A nanobody against a GIY-YIG nuclease family protein

How do you grip a surface that is part grease, part charge and part bare backbone? Our target, a GIY-YIG nuclease family protein from the Bacteroidota/Chlorobiota group, offers all three. A strand displays leucine, valine and tyrosine next to glutamates, while a helix presents phenylalanine, asparagine and lysine before running into a loop that carries a methionine. A binder has to cover the nonpolar groups without stranding the polar ones.

Here is the target: MNFVYVLKSQQDGKRYIGLTNNLEKRLRQHNSGKVKSTKNRRPFSLVYYEEFEDRSEAAQREKFFKTGKGREFLNNKLMVL

And here is the starting nanobody: QVQLQESGGGSVQAGGSLTLSCAASGYIDDHYTMGWFRQAPGKENEGVAAILLLLSSTTYADSVKGRFTISRDNAKDTVYLRMNSLKPEDTAIYYCASRDIGDISLNPPIYWGQGTQVTVSS

A model of the two together, with the target as the first chain:
Amino acid sequence: MNFVYVLKSQQDGKRYIGLTNNLEKRLRQHNSGKVKSTKNRRPFSLVYYEEFEDRSEAAQREKFFKTGKGREFLNNKLMVL
Amino acid sequence: QVQLQESGGGSVQAGGSLTLSCAASGYIDDHYTMGWFRQAPGKENEGVAAILLLLSSTTYADSVKGRFTISRDNAKDTVYLRMNSLKPEDTAIYYCASRDIGDISLNPPIYWGQGTQVTVSS
């Protein structure tokens, strides 16, 4: 199972979008400082995810969330604080 | 489809604590986010805390960080808001809310409870 996931940084309030086959492990990696690109933005909360059997479809969805239309989709979808 | 029932509201003095409960009935799974919103007299509704049921991942409004804790009972469809160090400005009607983020629609509905009053006197 492939997961496209969205994190929210508690430090800067901004999102991070990624792809993994293990959400729990990946969130721990981000929050323990093992991910170079996010270590200075910790801690993170998981705020959204989608599941895909096909990794190629997951990769396309991850790319979509990084576009302006993808950001708009997430703004409408999340129960935002 | 989802019905929410809040409980645990009441009156306390400043510095006190309260715990709110929200029992959900109907279908709920890990694609749901549950949370708390509040509305003070003459003010707009504001988000307080939320929990995405997958991994019980929590977020908080800046005004309540360090004082409030949202949690869930893993065996029940019940979400809690533990409120410590309460201030008069926390006085509001508190609403439980939920949303299915797995819903394919762009703006899936938010399910609301009826609300519970919290009053904090100085």

Residues are numbered sequentially along each chain, without an antibody numbering scheme. At the outset, the binder's CDR1 meets target Y49, its CDR2 lies along target S45 to Y49, and its CDR3 reaches target Y48, F73, N76, K77 and M79. We make one substitution at a time in the parent, meaning the best design so far. Every structure and binding outcome you will meet is a prediction, with no measurement behind it.

1. We begin in CDR2 with L52M. This variant is predicted to be a far weaker binder than the parent. The leucine rests against target L46 and V47, whereas the methionine version yields no reliable model of the complex. Both side chains are hydrophobic, so the likely issue is shape: branched leucine may fill this spot in a way that a slender, flexible chain cannot.

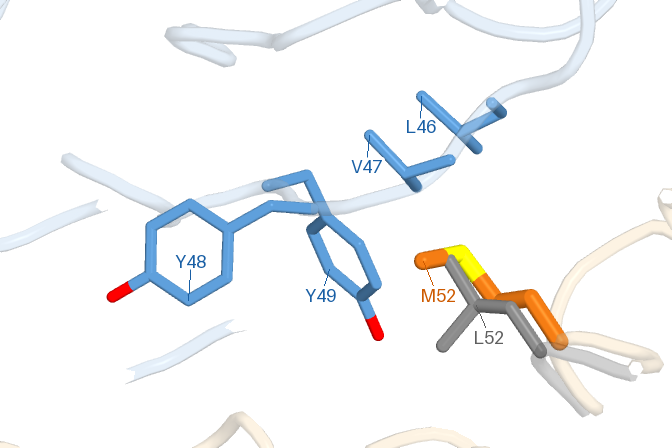
L52M beside target L46, V47, Y48 and Y49, with the old side chain gray, the new one orange and the target's residues blue. In every panel, a dashed line is a polar contact in that particular model; some don't hold up in repeat predictions, and the text doesn't count them.

2. Next is S105P, in CDR3. Its predicted affinity is severely compromised. The serine's backbone hydrogen-bonds to target K77, and with proline the binder has no dependable placement. Proline lacks an amide hydrogen and restricts backbone rotation, either of which could upset this stretch of loop.

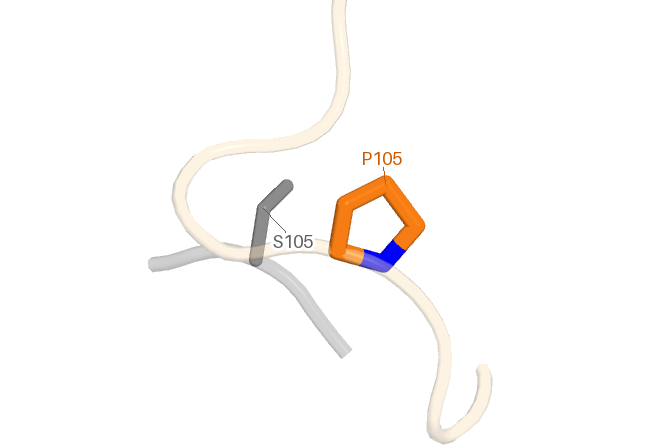
S105P, laid onto the parent's pose, with no target residue near enough to draw.

3. The R99S variant, also in CDR3, should bind the target much less avidly than the parent. The arginine hydrogen-bonds to the backbone of target N76, K77 and L78 and lies against K77 and M79. With serine, no convincing complex emerges. Backbone carbonyls at the end of a helix make good partners for a guanidinium group, and serine is presumably too short to reach them.

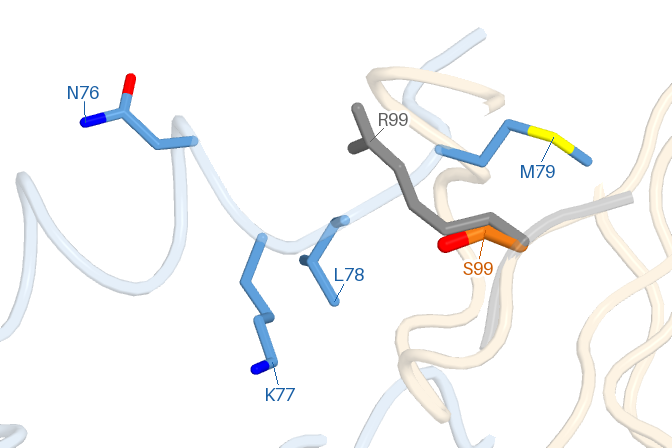
R99S, laid onto the parent's pose, with target N76, K77, L78 and M79.

4. With S98Y installed next door, the nanobody is expected to prove a markedly inferior binder. The serine only grazes target M79, and the tyrosine version cannot be placed with confidence. So faint a contact hardly explains the result, although a large ring might disturb the base of CDR3.

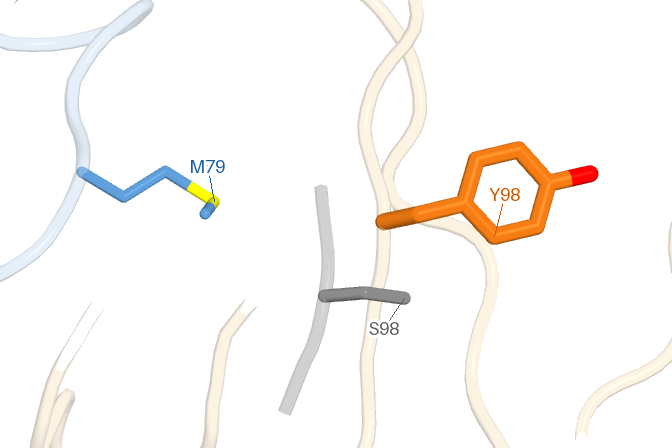
S98Y near target M79.

5. The I104T variant, further along CDR3, is predicted to be a stronger binder than the parent. Isoleucine merely brushes target K77, and so does threonine, so the contacts leave the gain unexplained. Perhaps a smaller, polar side chain is more comfortable at the edge of the interface. We carry I104T forward.

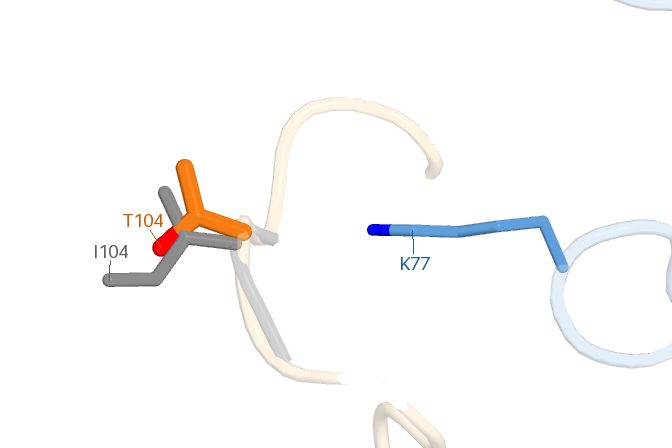
I104T near target K77.

6. Back in CDR2, we try S57I. Predicted affinity falls sharply. The serine sits against target L46 and hydrogen-bonds to its backbone, while the isoleucine version finds no trustworthy binding mode. A neighbouring leucine might seem to invite a hydrophobic partner, but isoleucine gives up the hydroxyl and adds bulk, probably leaving a target backbone group covered and unsatisfied.

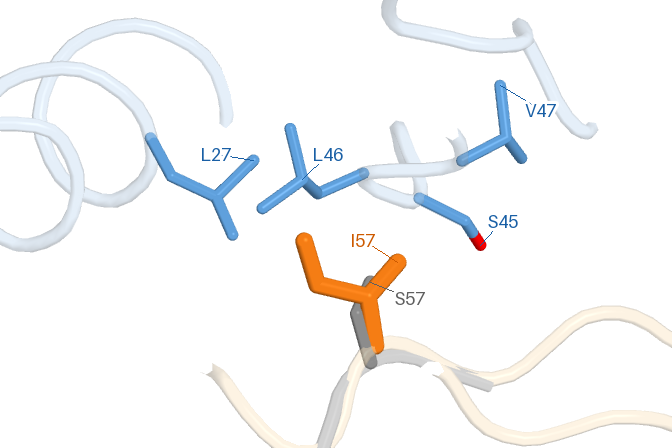
S57I, laid onto the parent's pose, with target L27, S45, L46 and V47.

7. The H31K variant, in CDR1, should bind more avidly than the parent. In this parent, the histidine leans on target Y49 and hydrogen-bonds to it. Lysine gives up that bond, stays against the ring and forms a salt bridge with target E51. Its construction seems to suit the spot, with a hydrocarbon stem for the tyrosine and a charged tip for the glutamate. H31K joins I104T in the parent.

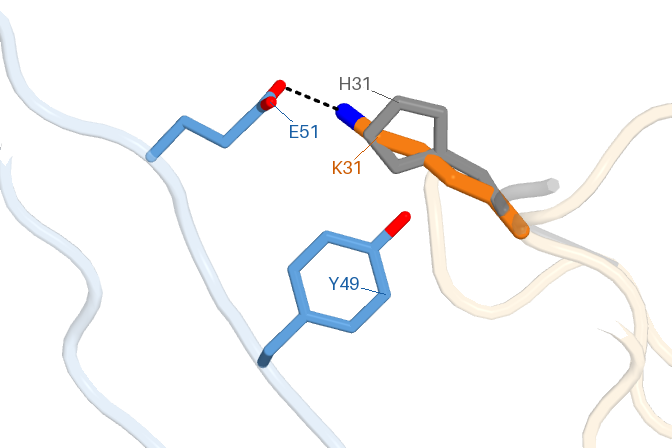
H31K with target Y49 and E51.

8. With D29N installed nearby, the nanobody is expected to be a roughly equivalent binder. Neither aspartate nor asparagine keeps up a contact with the target, so this CDR1 charge appears to matter little. The parent keeps its aspartate.

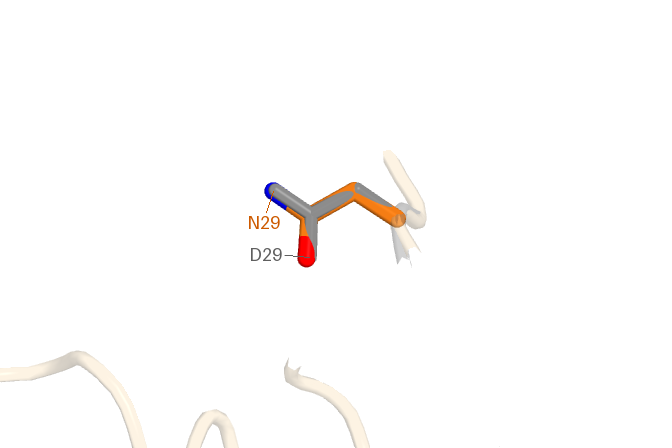
D29N, with no target residue within drawing range.

9. The K31N variant is predicted to be a much weaker binder than the parent. Lysine engages target Y49 and E51, whereas asparagine leaves us without a credible complex. Losing the salt bridge is unlikely to be the whole story, because histidine holds a pose without it. Short, neutral asparagine probably supplies neither the charge of lysine nor the surface that both lysine and histidine lay against the tyrosine.

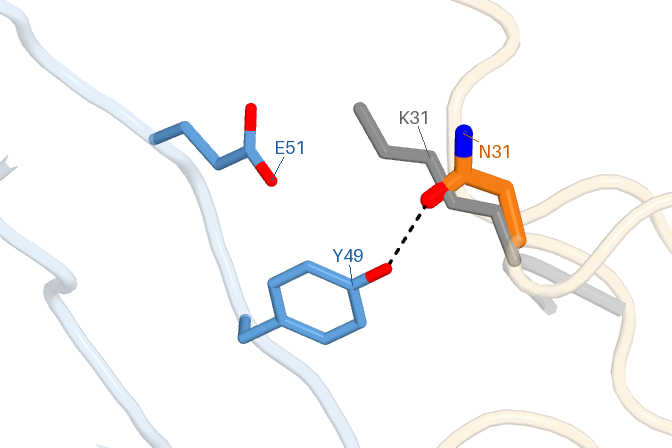
K31N with target Y49 and E51.

10. We return to S98Y, now on the parent carrying I104T and H31K. Predicted affinity is essentially unaltered. Tyrosine, like serine, only skims target M79, but its neighbours adjust. Binder I101 gains a backbone hydrogen bond to target K77 while binder S105 loses its own, and binder R99 lets go of target M79 and the L78 backbone. The same substitution is very costly in the starting design, so its effect evidently depends on the background. We keep the serine.

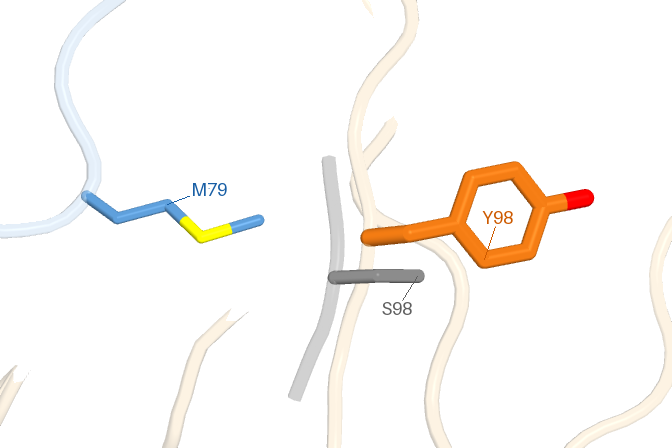
S98Y on the updated parent, near target M79.

11. The N107Y variant, in CDR3, should bind about as well as the parent. Asparagine makes only glancing contact with target N76. Tyrosine settles against it, but the backbone hydrogen bond from binder S105 to target K77 disappears. Gain and loss may cancel, and the parent stays as it is.

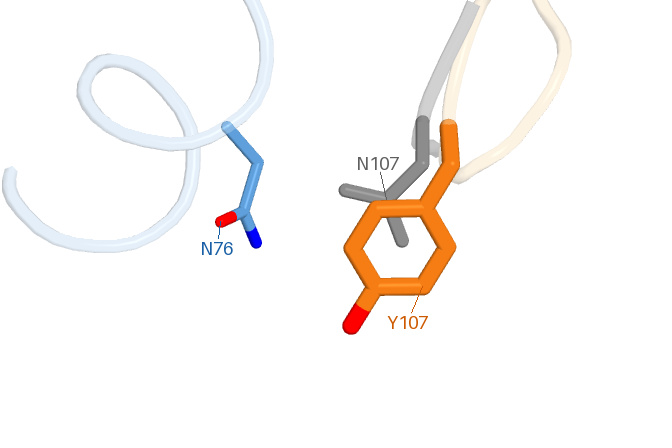
N107Y beside target N76.

12. With N107S installed instead, we again expect an equivalent binder. Serine, like asparagine, scarcely meets target N76. Since small, medium and large side chains all fare alike, this position seems to contribute little, and N107 remains.

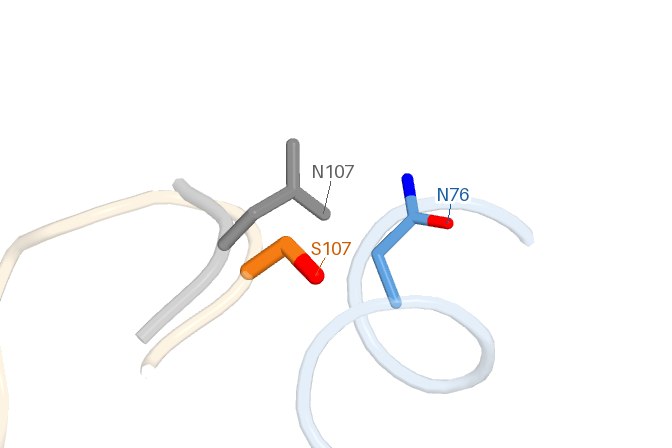
N107S beside target N76.

13. The T58R variant, in CDR2, is predicted to be a weaker binder than the parent. Arginine preserves the threonine's backbone hydrogen bond to target S45 and adds one to target Q10, while binder A50 and T59 come up against target L81. The interface gains contacts, then, and these do not explain the decline. One possibility is that β-branched threonine better supports the extended backbone here.

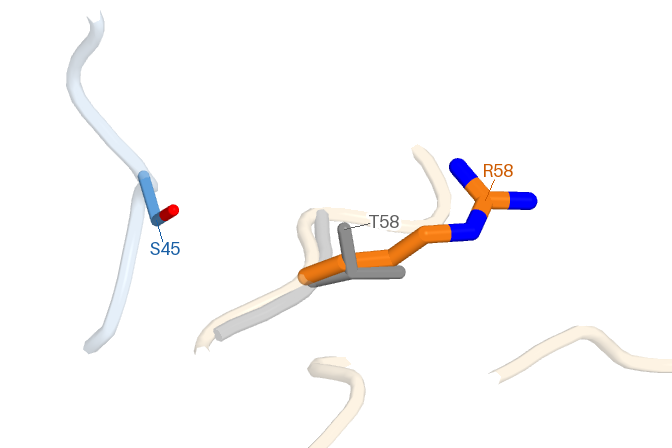
T58R with target S45.

14. Now we revisit S105P on the current parent. Predicted affinity is again badly compromised. This time there is a pose to inspect: proline loses the backbone hydrogen bond to target K77 and only brushes that residue. Binder I101 picks up a backbone bond to K77 but slips off target Y49. Variants 10 and 11 lose the same S105 bond at no evident cost, so proline's constraint on the loop is the likelier culprit.

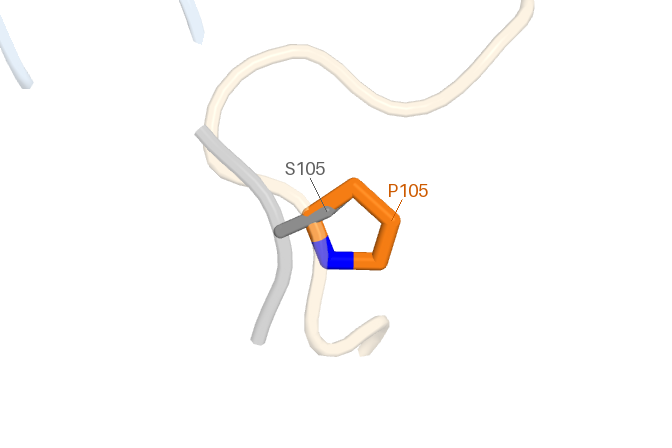
S105P on the updated parent, with no target residue close enough to show.

15. The A97W variant, at the base of CDR3, should bind less avidly than the parent. Alanine nestles against target M79, yet tryptophan makes no lasting contact with the target. Binder T33 and R99 also lose M79, and R99 loses its hydrogen bond to the target L78 backbone. Alanine's small size apparently leaves room for the methionine, which an indole ring would crowd out.

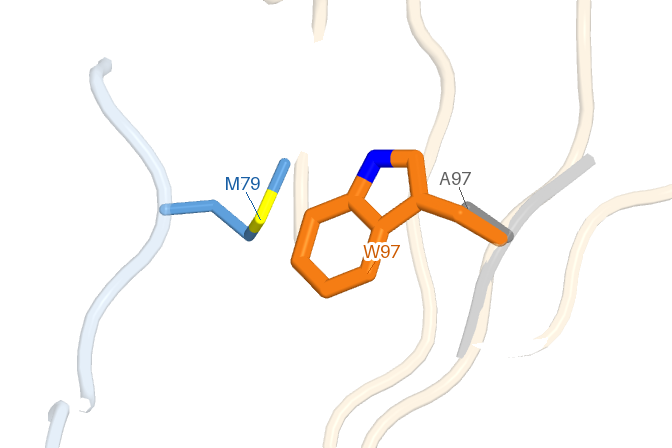
A97W near target M79.

16. With T59Y installed in CDR2, the nanobody is expected to prove a greatly inferior binder. Threonine lightly touches target S45, V47 and L81, and tyrosine gives no well-defined complex. Light contact need not mean spare room: the ring may simply be too large to fit beside the target strand.

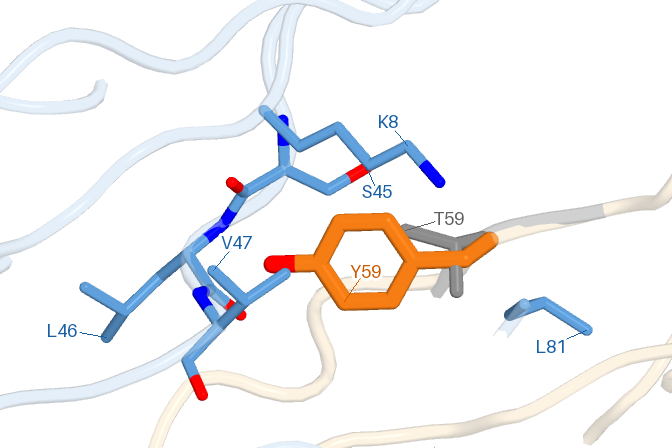
T59Y, laid onto the parent's pose, with target K8, S45, L46, V47 and L81.

17. The P108S variant, in CDR3, is predicted to be a far stronger binder than the parent. Proline rests against target K77, whereas serine hydrogen-bonds to it. Elsewhere, binder T59 closes onto target V47, and binder T104 onto target E50. There are costs too: binder K31 leaves target Y49, and binder R99 loses its bonds to the backbone of target K77 and L78 while its charge comes close to that of K77. Plausibly, a polar partner for the lysine and a freer loop outweigh these. We keep P108S.

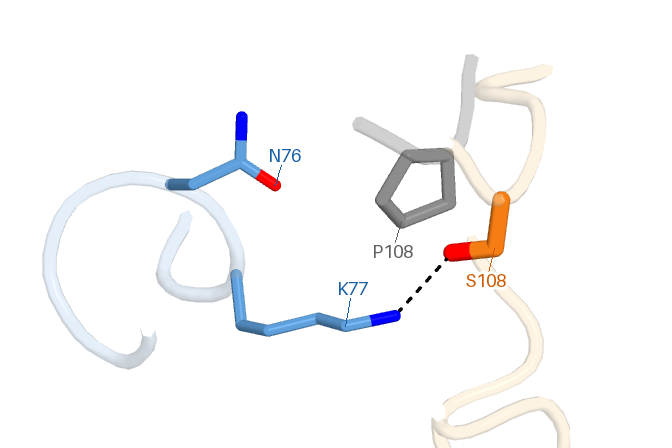
P108S with target N76 and K77.

The best design overall therefore carries H31K, I104T and P108S. It is predicted to bind far better than the starting nanobody, and its interface is modelled with confidence.

Here is its sequence: QVQLQESGGGSVQAGGSLTLSCAASGYIDDKYTMGWFRQAPGKENEGVAAILLLLSSTTYADSVKGRFTISRDNAKDTVYLRMNSLKPEDTAIYYCASRDIGDTSLNSPIYWGQGTQVTVSS

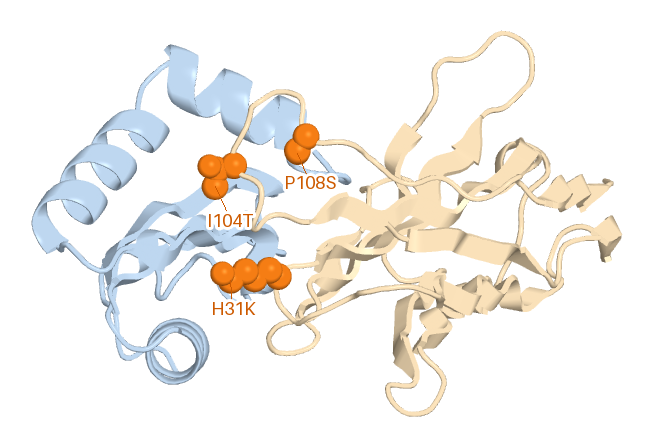
The final complex, with the target pale blue, the binder pale orange and the side chains that differ from the start shown as orange spheres.

So what does this target want? Along its strand, the predictions favor a branched hydrophobe at binder position 52, where leucine covers target L46, V47 and Y49. They favor a small hydroxyl side chain at binder 57 for the target L46 backbone, compact threonines at binder 58 and 59, and a long, positive side chain at binder 31 to pair with target E51. Binder L54 and I101 also cover the strand's tyrosines, though neither is varied here.

At the helix and the loop beyond it, the predictions favor arginine at binder 99, reaching target N76, and serine at binder 108, bonding to target K77. Threonine is preferred to isoleucine at binder 104, near target E50, and binder L106, also unvaried, covers target F73. Target M79 sits among binder T33, F37, A50 and A97, and appears to need the space that a small residue at 97 leaves.

The models argue against proline at binder 105, short replacements at 31 and 99, methionine at 52, and added bulk at 57, 58, 59 or 97. Binder positions 29 and 107 tolerate the changes tried, while tyrosine at 98 is tolerated in one background and costly in another. Above all, the predictions favor matching each side chain's size and polarity to its partner, since extra contacts alone do not ensure a better design.